The starting design is a 68-residue minibinder that lays its long first helix across a rhodanese domain-containing protein from Rhodobacterales.

Target sequence: MTFTRRHIMALLAAVPFQSLATQSTAQSSDIWSATDSYAALSKGDIRMLDIRTPPEWAETGVAKGAWPVNLHDRSFGKRLFAAQELAQGRPVALICATGGRTGGVLGYLRQSAFAGFIDVSEGMMGSPAGPGWLKLGLPIVPAAEALAALPDVLRA

Starting binder sequence: ETQEEKDKRELREIMKKYGPNLFRMVREQLRKRLAEAGSEEERKKYRRLLKTNPEPDAEYEPEELEQQ

Predicted complex (target, then binder):
């Protein structure tokens, strides 16, 4: 059961409404579609990490505007929180192939009360959440271009 | 293999291989936030979170909350 009370908060509250306005989909406020994520990324409202592996980046390209940061890197945690600092208060979205990797990492972070991350659960290749970045025709760049654009603090 | 089966397999592989790094990452960040906290309420929050988070050498078994 992924949604137990998806509309209850919109039904109840008025006073903390700036919190509740964002909670009109509060259970899904940290799970975004690929389309919404790209729109926000292209406007500069969020940052994005592609946490897949180098062979995966080479095969498909990287989502345009995303920072390639390999989940299997020993320094992943350091690079993740550095990305959050670079985001300067903006959410940091994570995308992988099919949502399994991002779901696991972000589920754990959420249980530890870390906020500010978005799960693009459709992934690059699609999942039950939707068709995914590639099938939707959202922009990609070659892996070499994405790596060249990576800020120094996010390099292994 | 279905997409759900693939997702579950990838989650297990990630937690088997990278769980200790996740524990270390989270605990280091919680310590940093505790050190930078500007109020006693924030310090109590981060102390509590550090108390409940596993140590990097702890055995981690992913909770199957979505399956139950």
């Amino acid at each position: 059961m992924t949604f137990t009370r998806r509309h209850i908060m919109a039904l109840l509250a008025a006073v903390p409404f700036q919190s509740l306005a964002t909670q009109s989909t509060a259970q899904s406020s940290d799970i975004w579609s690929a389309t919404d994520s790209y729109a926000a990324l292209s406007k500069g409202d969020i940052r994005m990490l592609d946490i897949r592996t180098p062979p995966e980046w080479a095969e498909t390209g990287v989502a345009k505007g995303a920072w390639p940061v390999n989940l299997h890197d020993r320094s992943f945690g350091k690079r993740l929180f550095a990305a959050q600092e670079l985001a300067q208060g903006r959410p940091v979205a994570l995308i992988c192939a099919t949502g399994g990797r991002t779901g696991g990492v972000l589920g754990y972070l959420r249980q530890s009360a870390f906020a500010g991350f978005i799960d693009v659960s459709e992934g690059m290749m699609g999942s039950p959440a939707g068709p995914g970045w590639l099938k939707l025709g959202l922009p990609i760049v070659p892996a070499a271009e994405a790596l060249a654009a990576l800020p120094d603090v996010l390099r292994a | 293999e279905t997409q759900e089966e693939k997702d579950k397999r990838e989650l297990r592989e990630i937690m088997k291989k990278y769980g200790p790094n996740l524990f270390r990452m989270v605990r280091e960040q919680l310590r940093k936030r505790l050190a930078e906290a500007g109020s006693e309420e924030e310090r109590k929050k981060y102390r509590r979170l550090l108390k409940t988070n596993p140590e990097p050498d702890a055995e981690y078994e992913p909770e199957e909350l979505e399956q139950q």

At one end of that helix, the binder's Gln3 and Asp7 meet the target's Thr98. Further along, Leu11, Ile14 and Tyr18 rest against the target's Gly104, Leu71 and His72. The stretch from Leu22 to Arg33 covers a patch built around the target's Phe81, Tyr108 and Phe114. Leu49 in the binder's second helix and Asn53 in a loop add contacts near the target's Ser112.

Nothing here is measured in a lab: the structures are computed, and so is every effect, judged from the modelled interface. Each round mutates the reference, meaning the best binder so far, which changes only when a variant beats it.

Round 1. Does Q3T/V26Y undermine what the reference already does well? Gln3 touches the target's Thr98, and Val26 sits against its Tyr108 and Phe114.

Prediction: Yes, it undermines binding. The model cannot place the variant with confidence. Tyrosine may be too bulky for the space among the target's rings, though the change at position 3 could also be responsible.

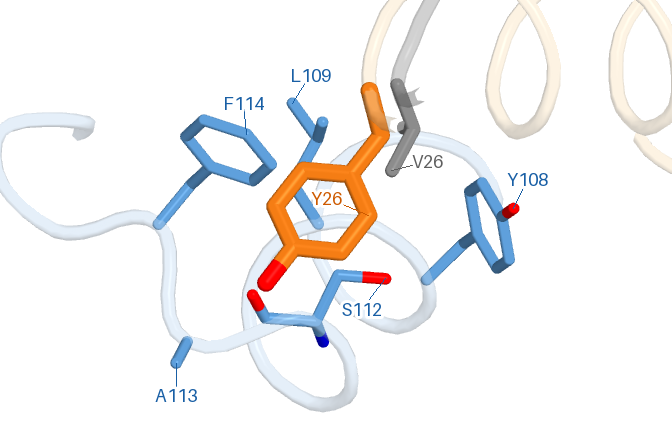
V26Y, overlaid on the reference pose near the target's Tyr108 and Phe114, with the old side chain gray, the new one orange and target residues blue. Here and below, any dashes link polar atoms that lie close in one sampled model; the text goes by what most predictions agree on, which may be fewer bonds.

Round 2. Should K32R/N53Y be carried forward? Lys32 forms a salt bridge with the target's Glu85, while Asn53 hydrogen-bonds to its Tyr108 and Ser112.

Prediction: No; the pair seems to weaken binding. No reliable pose emerges. Arginine keeps the positive charge, so the likelier culprit is the large ring replacing a compact hydrogen-bonding amide, but neither mutation is tried alone.

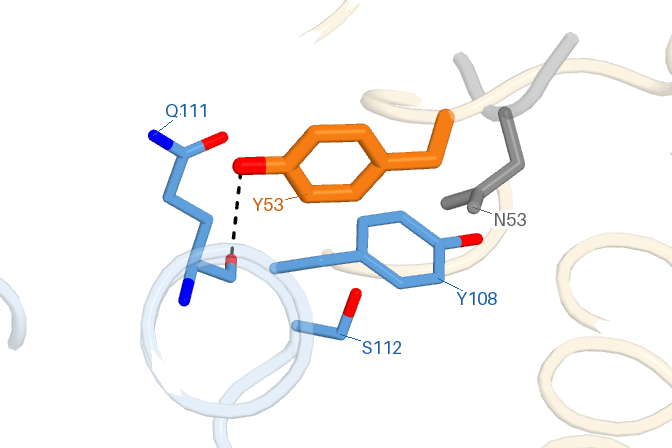
N53Y beside the target's Tyr108, Gln111 and Ser112.

Round 3. Does L65K represent an improvement? Leu65, in the third helix, has no lasting contact with the target.

Prediction: No; binding is neither better nor worse. The lysine also stays clear of the interface, which probably explains why the added charge matters so little.

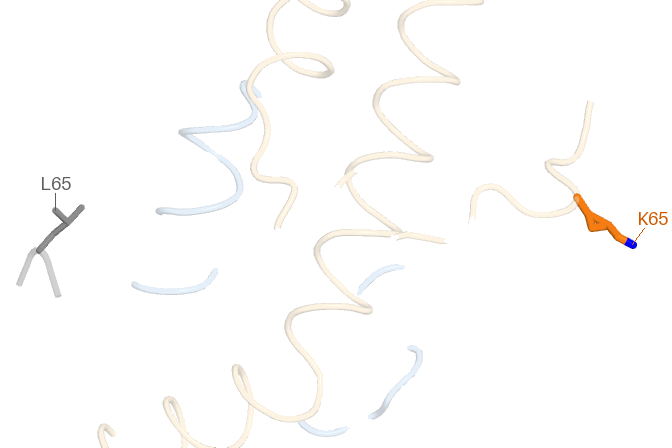
L65K, with the old binder overlaid on the new pose and no target residue close enough to draw.

Round 4. Is there any binding penalty from Y18V/L22A? Tyr18 leans on the target's His72, and Leu22 on its Tyr108.

Prediction: Yes, a penalty. The binder's placement becomes uncertain. Both mutations shrink side chains in the middle of the binding face, plausibly leaving gaps where the surfaces used to meet.

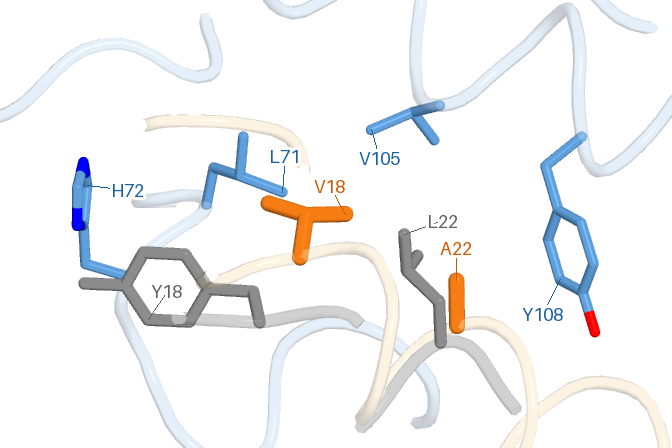
Y18V/L22A, overlaid on the reference pose near the target's Leu71, His72, Val105 and Tyr108.

Round 5. Would F23G/V26T hurt how this binder sticks? Both Phe23 and Val26 contact the target's Tyr108, and Val26 also reaches its Phe114.

Prediction: No, likely no real effect, although the binder shifts. Gly23 only grazes the target, and Thr26 now meets the target's Lys78. The binder's Gln29 leaves Phe81 and Phe114 for that same lysine, hydrogen-bonding to its backbone, while Met25 trades the target's Gly77 for Phe114. The new contacts may offset the lost ones. The starting design remains the reference.

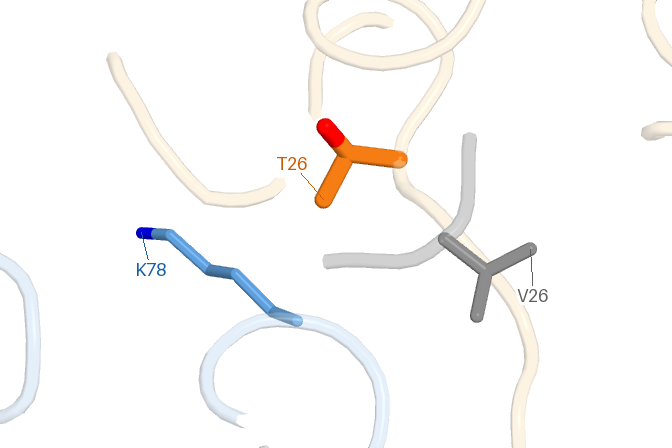
V26T and the target's Lys78, with the old binder overlaid on the new pose.

Round 6. Does D7S sacrifice binding strength? Asp7 makes a hydrogen bond to the target's Thr98.

Prediction: No, strength is about preserved. The shorter serine finds no stable partner, and the pose moves. The binder's Gln3 lets go of Thr98 and its Lys32 loses the bridge to Glu85, while its Asn21 picks up the target's Arg74. At this stage, the Asp7 hydrogen bond appears dispensable.

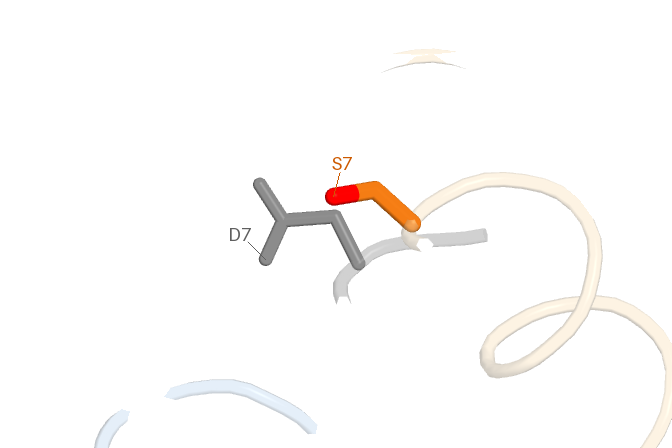
D7S, with the old binder overlaid on the new pose and no target residue near enough to show.

Round 7. Does Q29Y undermine the reference's hold on the target? Gln29 lies against the target's Phe81 and Phe114.

Prediction: Yes, it weakens the hold. The model no longer settles on a trustworthy arrangement. An aromatic ring might seem a natural partner for phenylalanines, but this spot may need glutamine's slimmer, more flexible shape.

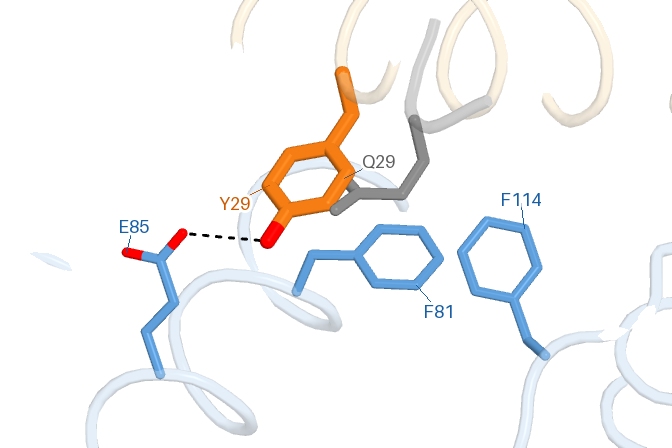
Q29Y among the target's Phe81, Glu85 and Phe114.

Round 8. Should L11V/L22P go into the next design? Leu11 covers the target's Gly104, and Leu22 touches its Tyr108.

Prediction: No; binding seems to suffer. How the variant docks is unclear. Proline lacks the backbone NH that a helix uses for hydrogen bonding and may distort this one, while valine could fall short of Gly104. Their effects cannot be separated here.

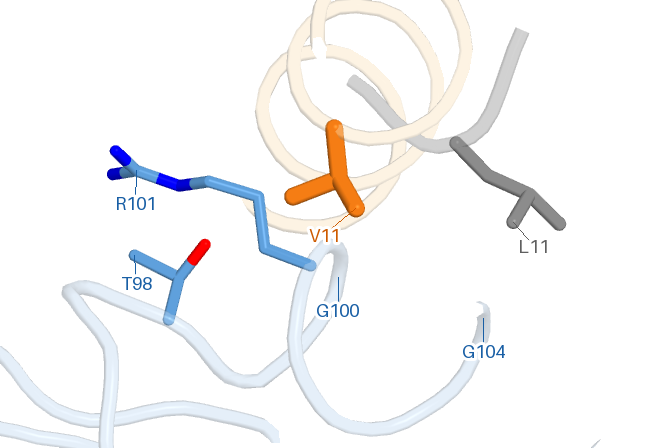
L11V, overlaid on the reference pose near the target's Thr98, Gly100, Arg101 and Gly104.

Round 9. Does I14V improve binding? Ile14, in the first helix, rests against the target's Leu71.

Prediction: Yes, a large improvement. Val14 keeps Leu71 and adds the target's His72. Nearby, the binder's Glu10 also reaches His72, Asp7 hydrogen-bonds to the backbone of the target's Gly100, and Glu4 replaces Gln3 against Thr98. Removing a single methyl group may let this end of the helix seat more closely. The I14V variant becomes the reference.

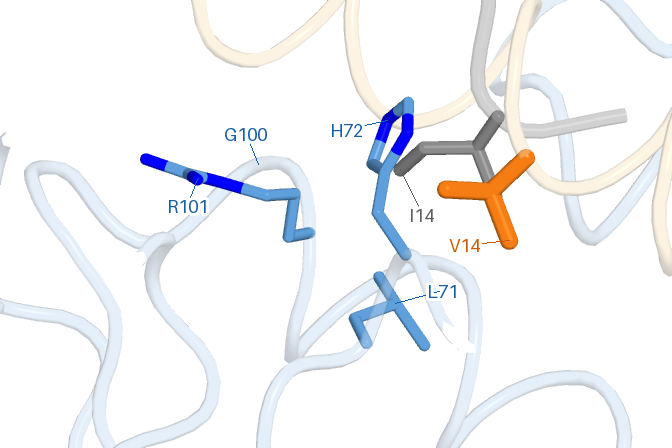
I14V with the target's Leu71, His72, Gly100 and Arg101.

Round 10. Any binding penalty from N21W/R33I? Asn21 touches the target's Arg74, and Arg33 lies along its Phe114.

Prediction: Yes, a heavy one. The model finds no convincing way to seat the binder. Tryptophan could crowd the target's loop, and isoleucine has neither arginine's reach nor its polar tip, so either might be at fault.

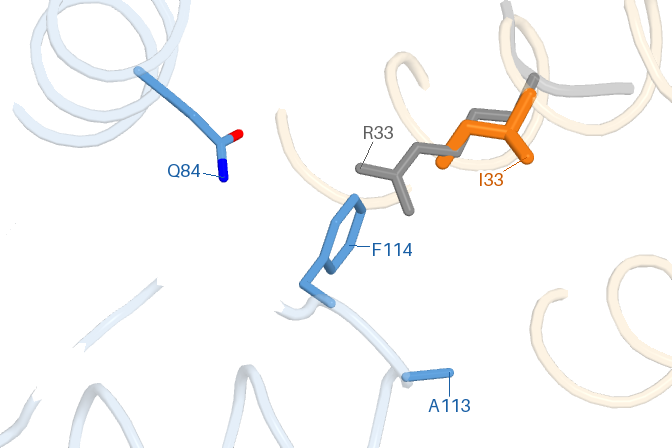
R33I near the target's Gln84, Ala113 and Phe114.

Round 11. Would Q3L/L22F hurt the binder's grip? In the current reference, Gln3 only brushes the target's Glu56, Ala97, Thr98 and Met125, while Leu22 contacts its Tyr108.

Prediction: No, it should actually help. Leu3 meets the target's Met125, and Phe22 spans its Phe76, Gly77 and Tyr108. The binder's Asp7 gains a hydrogen bond to the backbone of Arg101, and its Met15 gains Tyr108 as Val26 loses it. The ring probably fills this aromatic hollow better than leucine does, though Leu3 may share the credit. Both mutations join I14V in the reference.

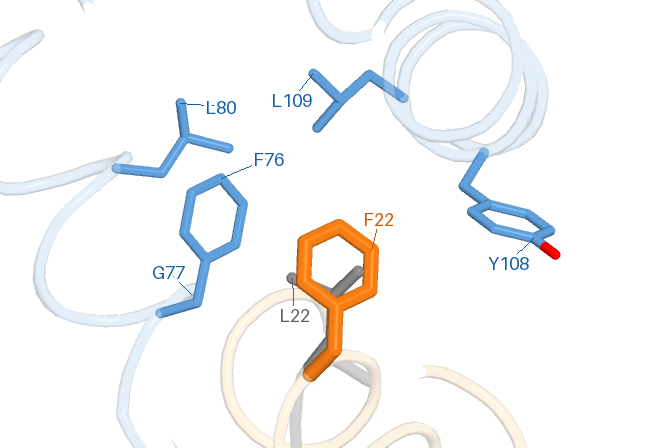
L22F among the target's Phe76, Gly77, Leu80, Tyr108 and Leu109.

Round 12. Does M15K/F22I sacrifice binding strength? Met15 touches the target's Tyr108, and Phe22 bridges its Phe76, Gly77 and Tyr108.

Prediction: Yes, a great deal of it. No dependable pose remains. Lysine brings charge to a largely nonpolar contact, and isoleucine lacks the broad, flat face of phenylalanine. The result fits a preference for a ring at position 22 without isolating it.

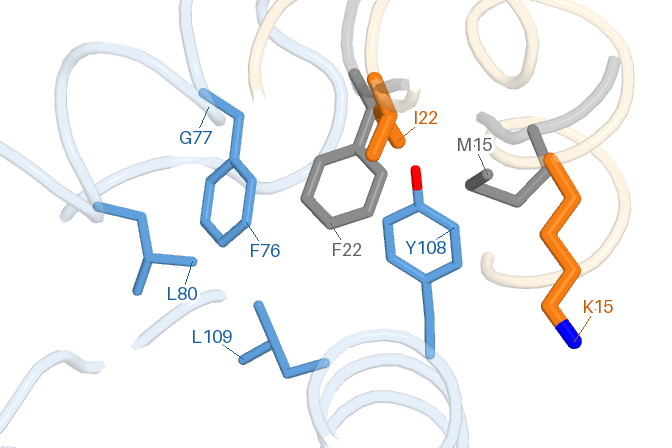
M15K/F22I near the target's Phe76, Gly77, Leu80 and Tyr108.

Round 13. Does R33W undermine what the reference does well? Arg33 hydrogen-bonds to the target's Gln84 and lies against its Phe114.

Prediction: Yes, binding weakens. Trp33 keeps Phe114 but loses the hydrogen bond. The binder's Phe22 swaps Tyr108 for Leu109, its Met25 swaps Phe81 for Ser75, and its Gln29 comes off Phe114. Arginine seems to suit this edge by offering both a nonpolar stem and a polar tip. The reference keeps it.

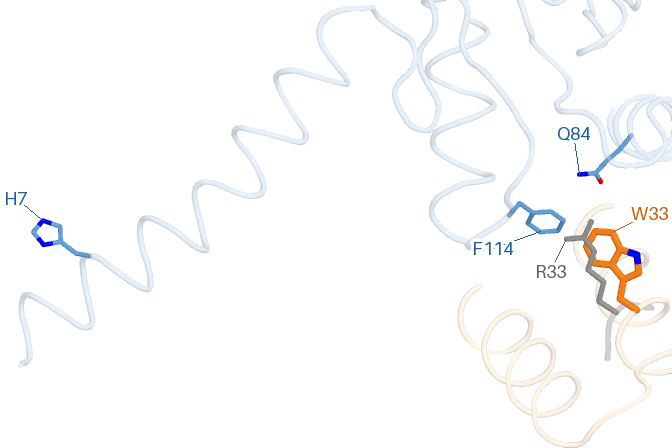
R33W beside the target's His7, Gln84 and Phe114.

Round 14. Should E36K be carried forward? Glu36, late in the first helix, has no consistent partner on the target.

Prediction: It is optional; binding seems unaffected. Lys36 finds no partner either. The binder's Asp7 gains contact with Thr98, and its Lys32 loses the salt bridge to Glu85, suggesting that this bridge adds little. The mutation is left out.

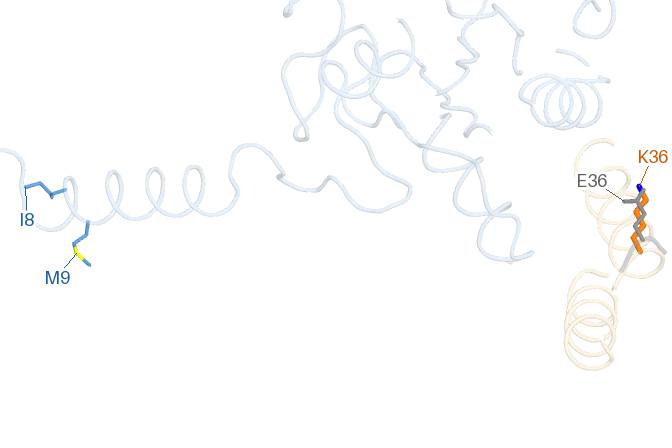
E36K with the target's Ile8 and Met9.

Round 15. Is the Y60D variant an improvement? Tyr60 belongs to the third helix and does not regularly touch the target.

Prediction: No; binding is about level. Aspartate is likewise out of contact, so even this sharp change in size and charge appears to leave the interface indifferent.

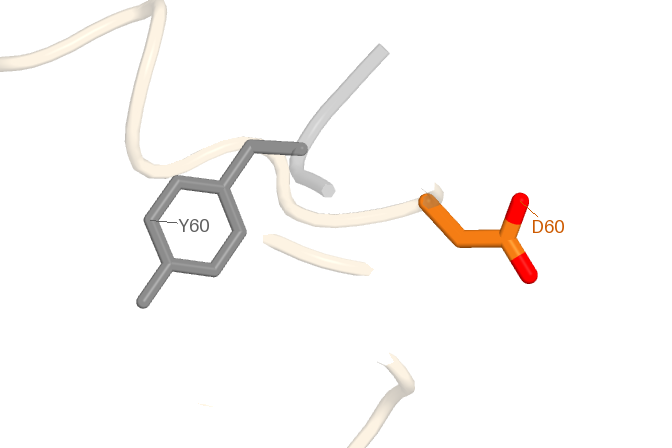
Y60D, with the old binder overlaid on the new pose and no target residue within drawing range.

Round 16. Does R33Y/L49N carry a binding penalty? Arg33 engages the target's Gln84 and Phe114, while Leu49 covers its Ser112 and Ala113.

Prediction: Yes, a steep penalty. The pose shifts, Tyr33 loses regular contact, and Asn49 merely skims Ser112 and Ala113. The binder's Val26 gains Tyr108 and Leu109, but its Met15 slips off Tyr108. Weakening neighboring supports together probably loosens this end of the interface.

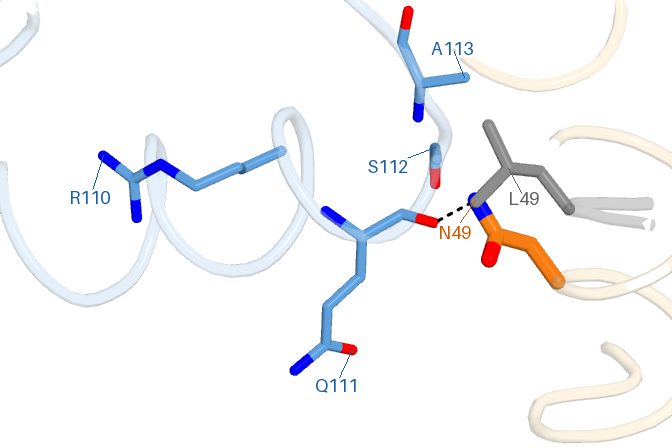
L49N near the target's Ser112 and Ala113, with the old binder overlaid on the new pose.

Round 17. Would M25E/V26L hurt how the binder sticks? Met25 lies across the target's Gly77, Lys78 and Phe81, and Val26 now touches its Phe81 and Phe114.

Prediction: No, it is expected to help. Glu25 keeps methionine's contacts and adds a salt bridge to Lys78. Leu26 meets the same phenylalanines as valine, perhaps more snugly. The charge pairing is an appealing explanation, but the gain belongs to the pair. Both mutations enter the reference.

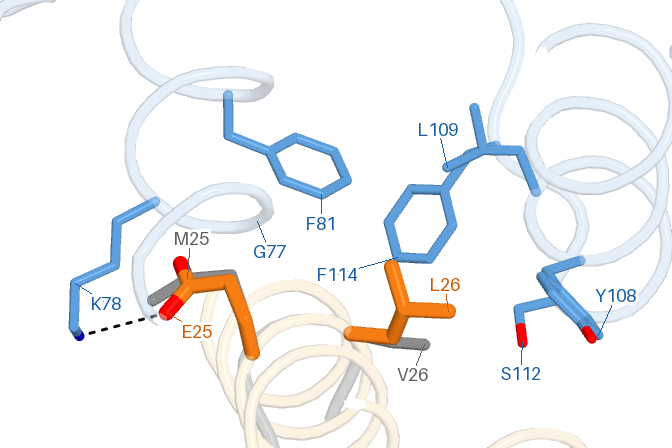
M25E/V26L with the target's Gly77, Lys78, Phe81 and Phe114.

Round 18. Does T52S cost any binding strength? Thr52, in the second helix, makes no persistent contact with the target.

Prediction: No, strength holds about steady. Serine has no lasting contact either, so the lost methyl group probably contributes little to the interface. The reference stays as it is.

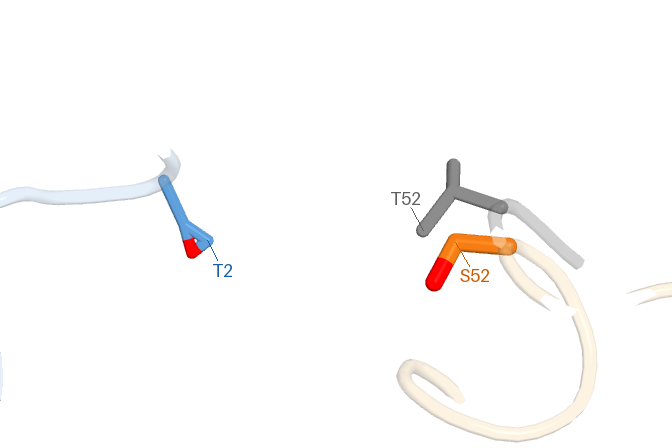
T52S and the target's Thr2.

The best design overall is the one from round 17, carrying Q3L/I14V/L22F/M25E/V26L. Its interface is modelled with confidence, and it is predicted to bind far better than the starting design.

Final binder sequence: ETLEEKDKRELREVMKKYGPNFFRELREQLRKRLAEAGSEEERKKYRRLLKTNPEPDAEYEPEELEQQ

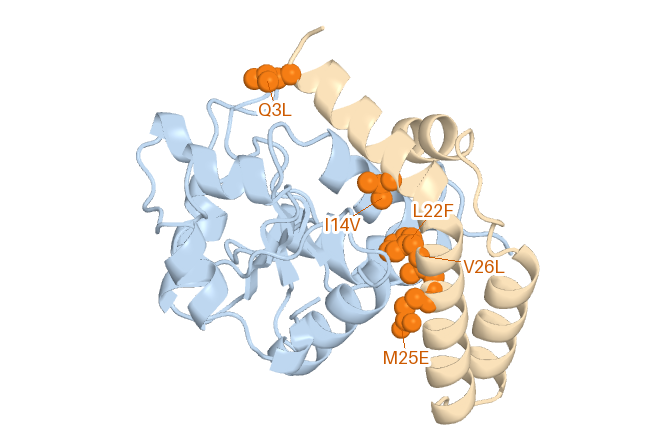
The final complex, with the target pale blue, the binder pale orange and the side chains that differ from the start as orange spheres.

So what does this target want? The predictions favor a long helix with closely fitted side chains. The clearest preference is for valine over isoleucine at binder position 14, against the target's Leu71 and His72. Nearby, the final binder's Asp7 hydrogen-bonds to the Thr98 to Arg101 stretch and forms a salt bridge with Arg101, although serine is tolerated there in the starting design. The binder's Leu11 and Tyr18 flank Val14, covering Gly104 and the His72 to Arg74 loop.

In the center, the predictions favor an aromatic ring at position 22 against the target's Phe76, Gly77 and Tyr108, with nonpolar Met15 also meeting Tyr108. They favor an acid at 25 facing Lys78, and a medium aliphatic side chain at 26 against Phe81 and Phe114. These preferences all come from paired mutations, so each is less certain individually. At the far end, the binder's flexible Gln29 and Arg33 line Phe114, while its Leu49 and Asn53 hold the region around Ser112.

The model disfavors bulky rings at positions 29 and 33, each tried alone. Paired results also argue against rings at 21, 26 and 53, smaller side chains at 11, 18 and 22, proline within the binding helix, lysine at 15 and a polar residue at 49. The substitutions tried away from the interface, at 36, 52, 60 and 65, bring no predicted gain.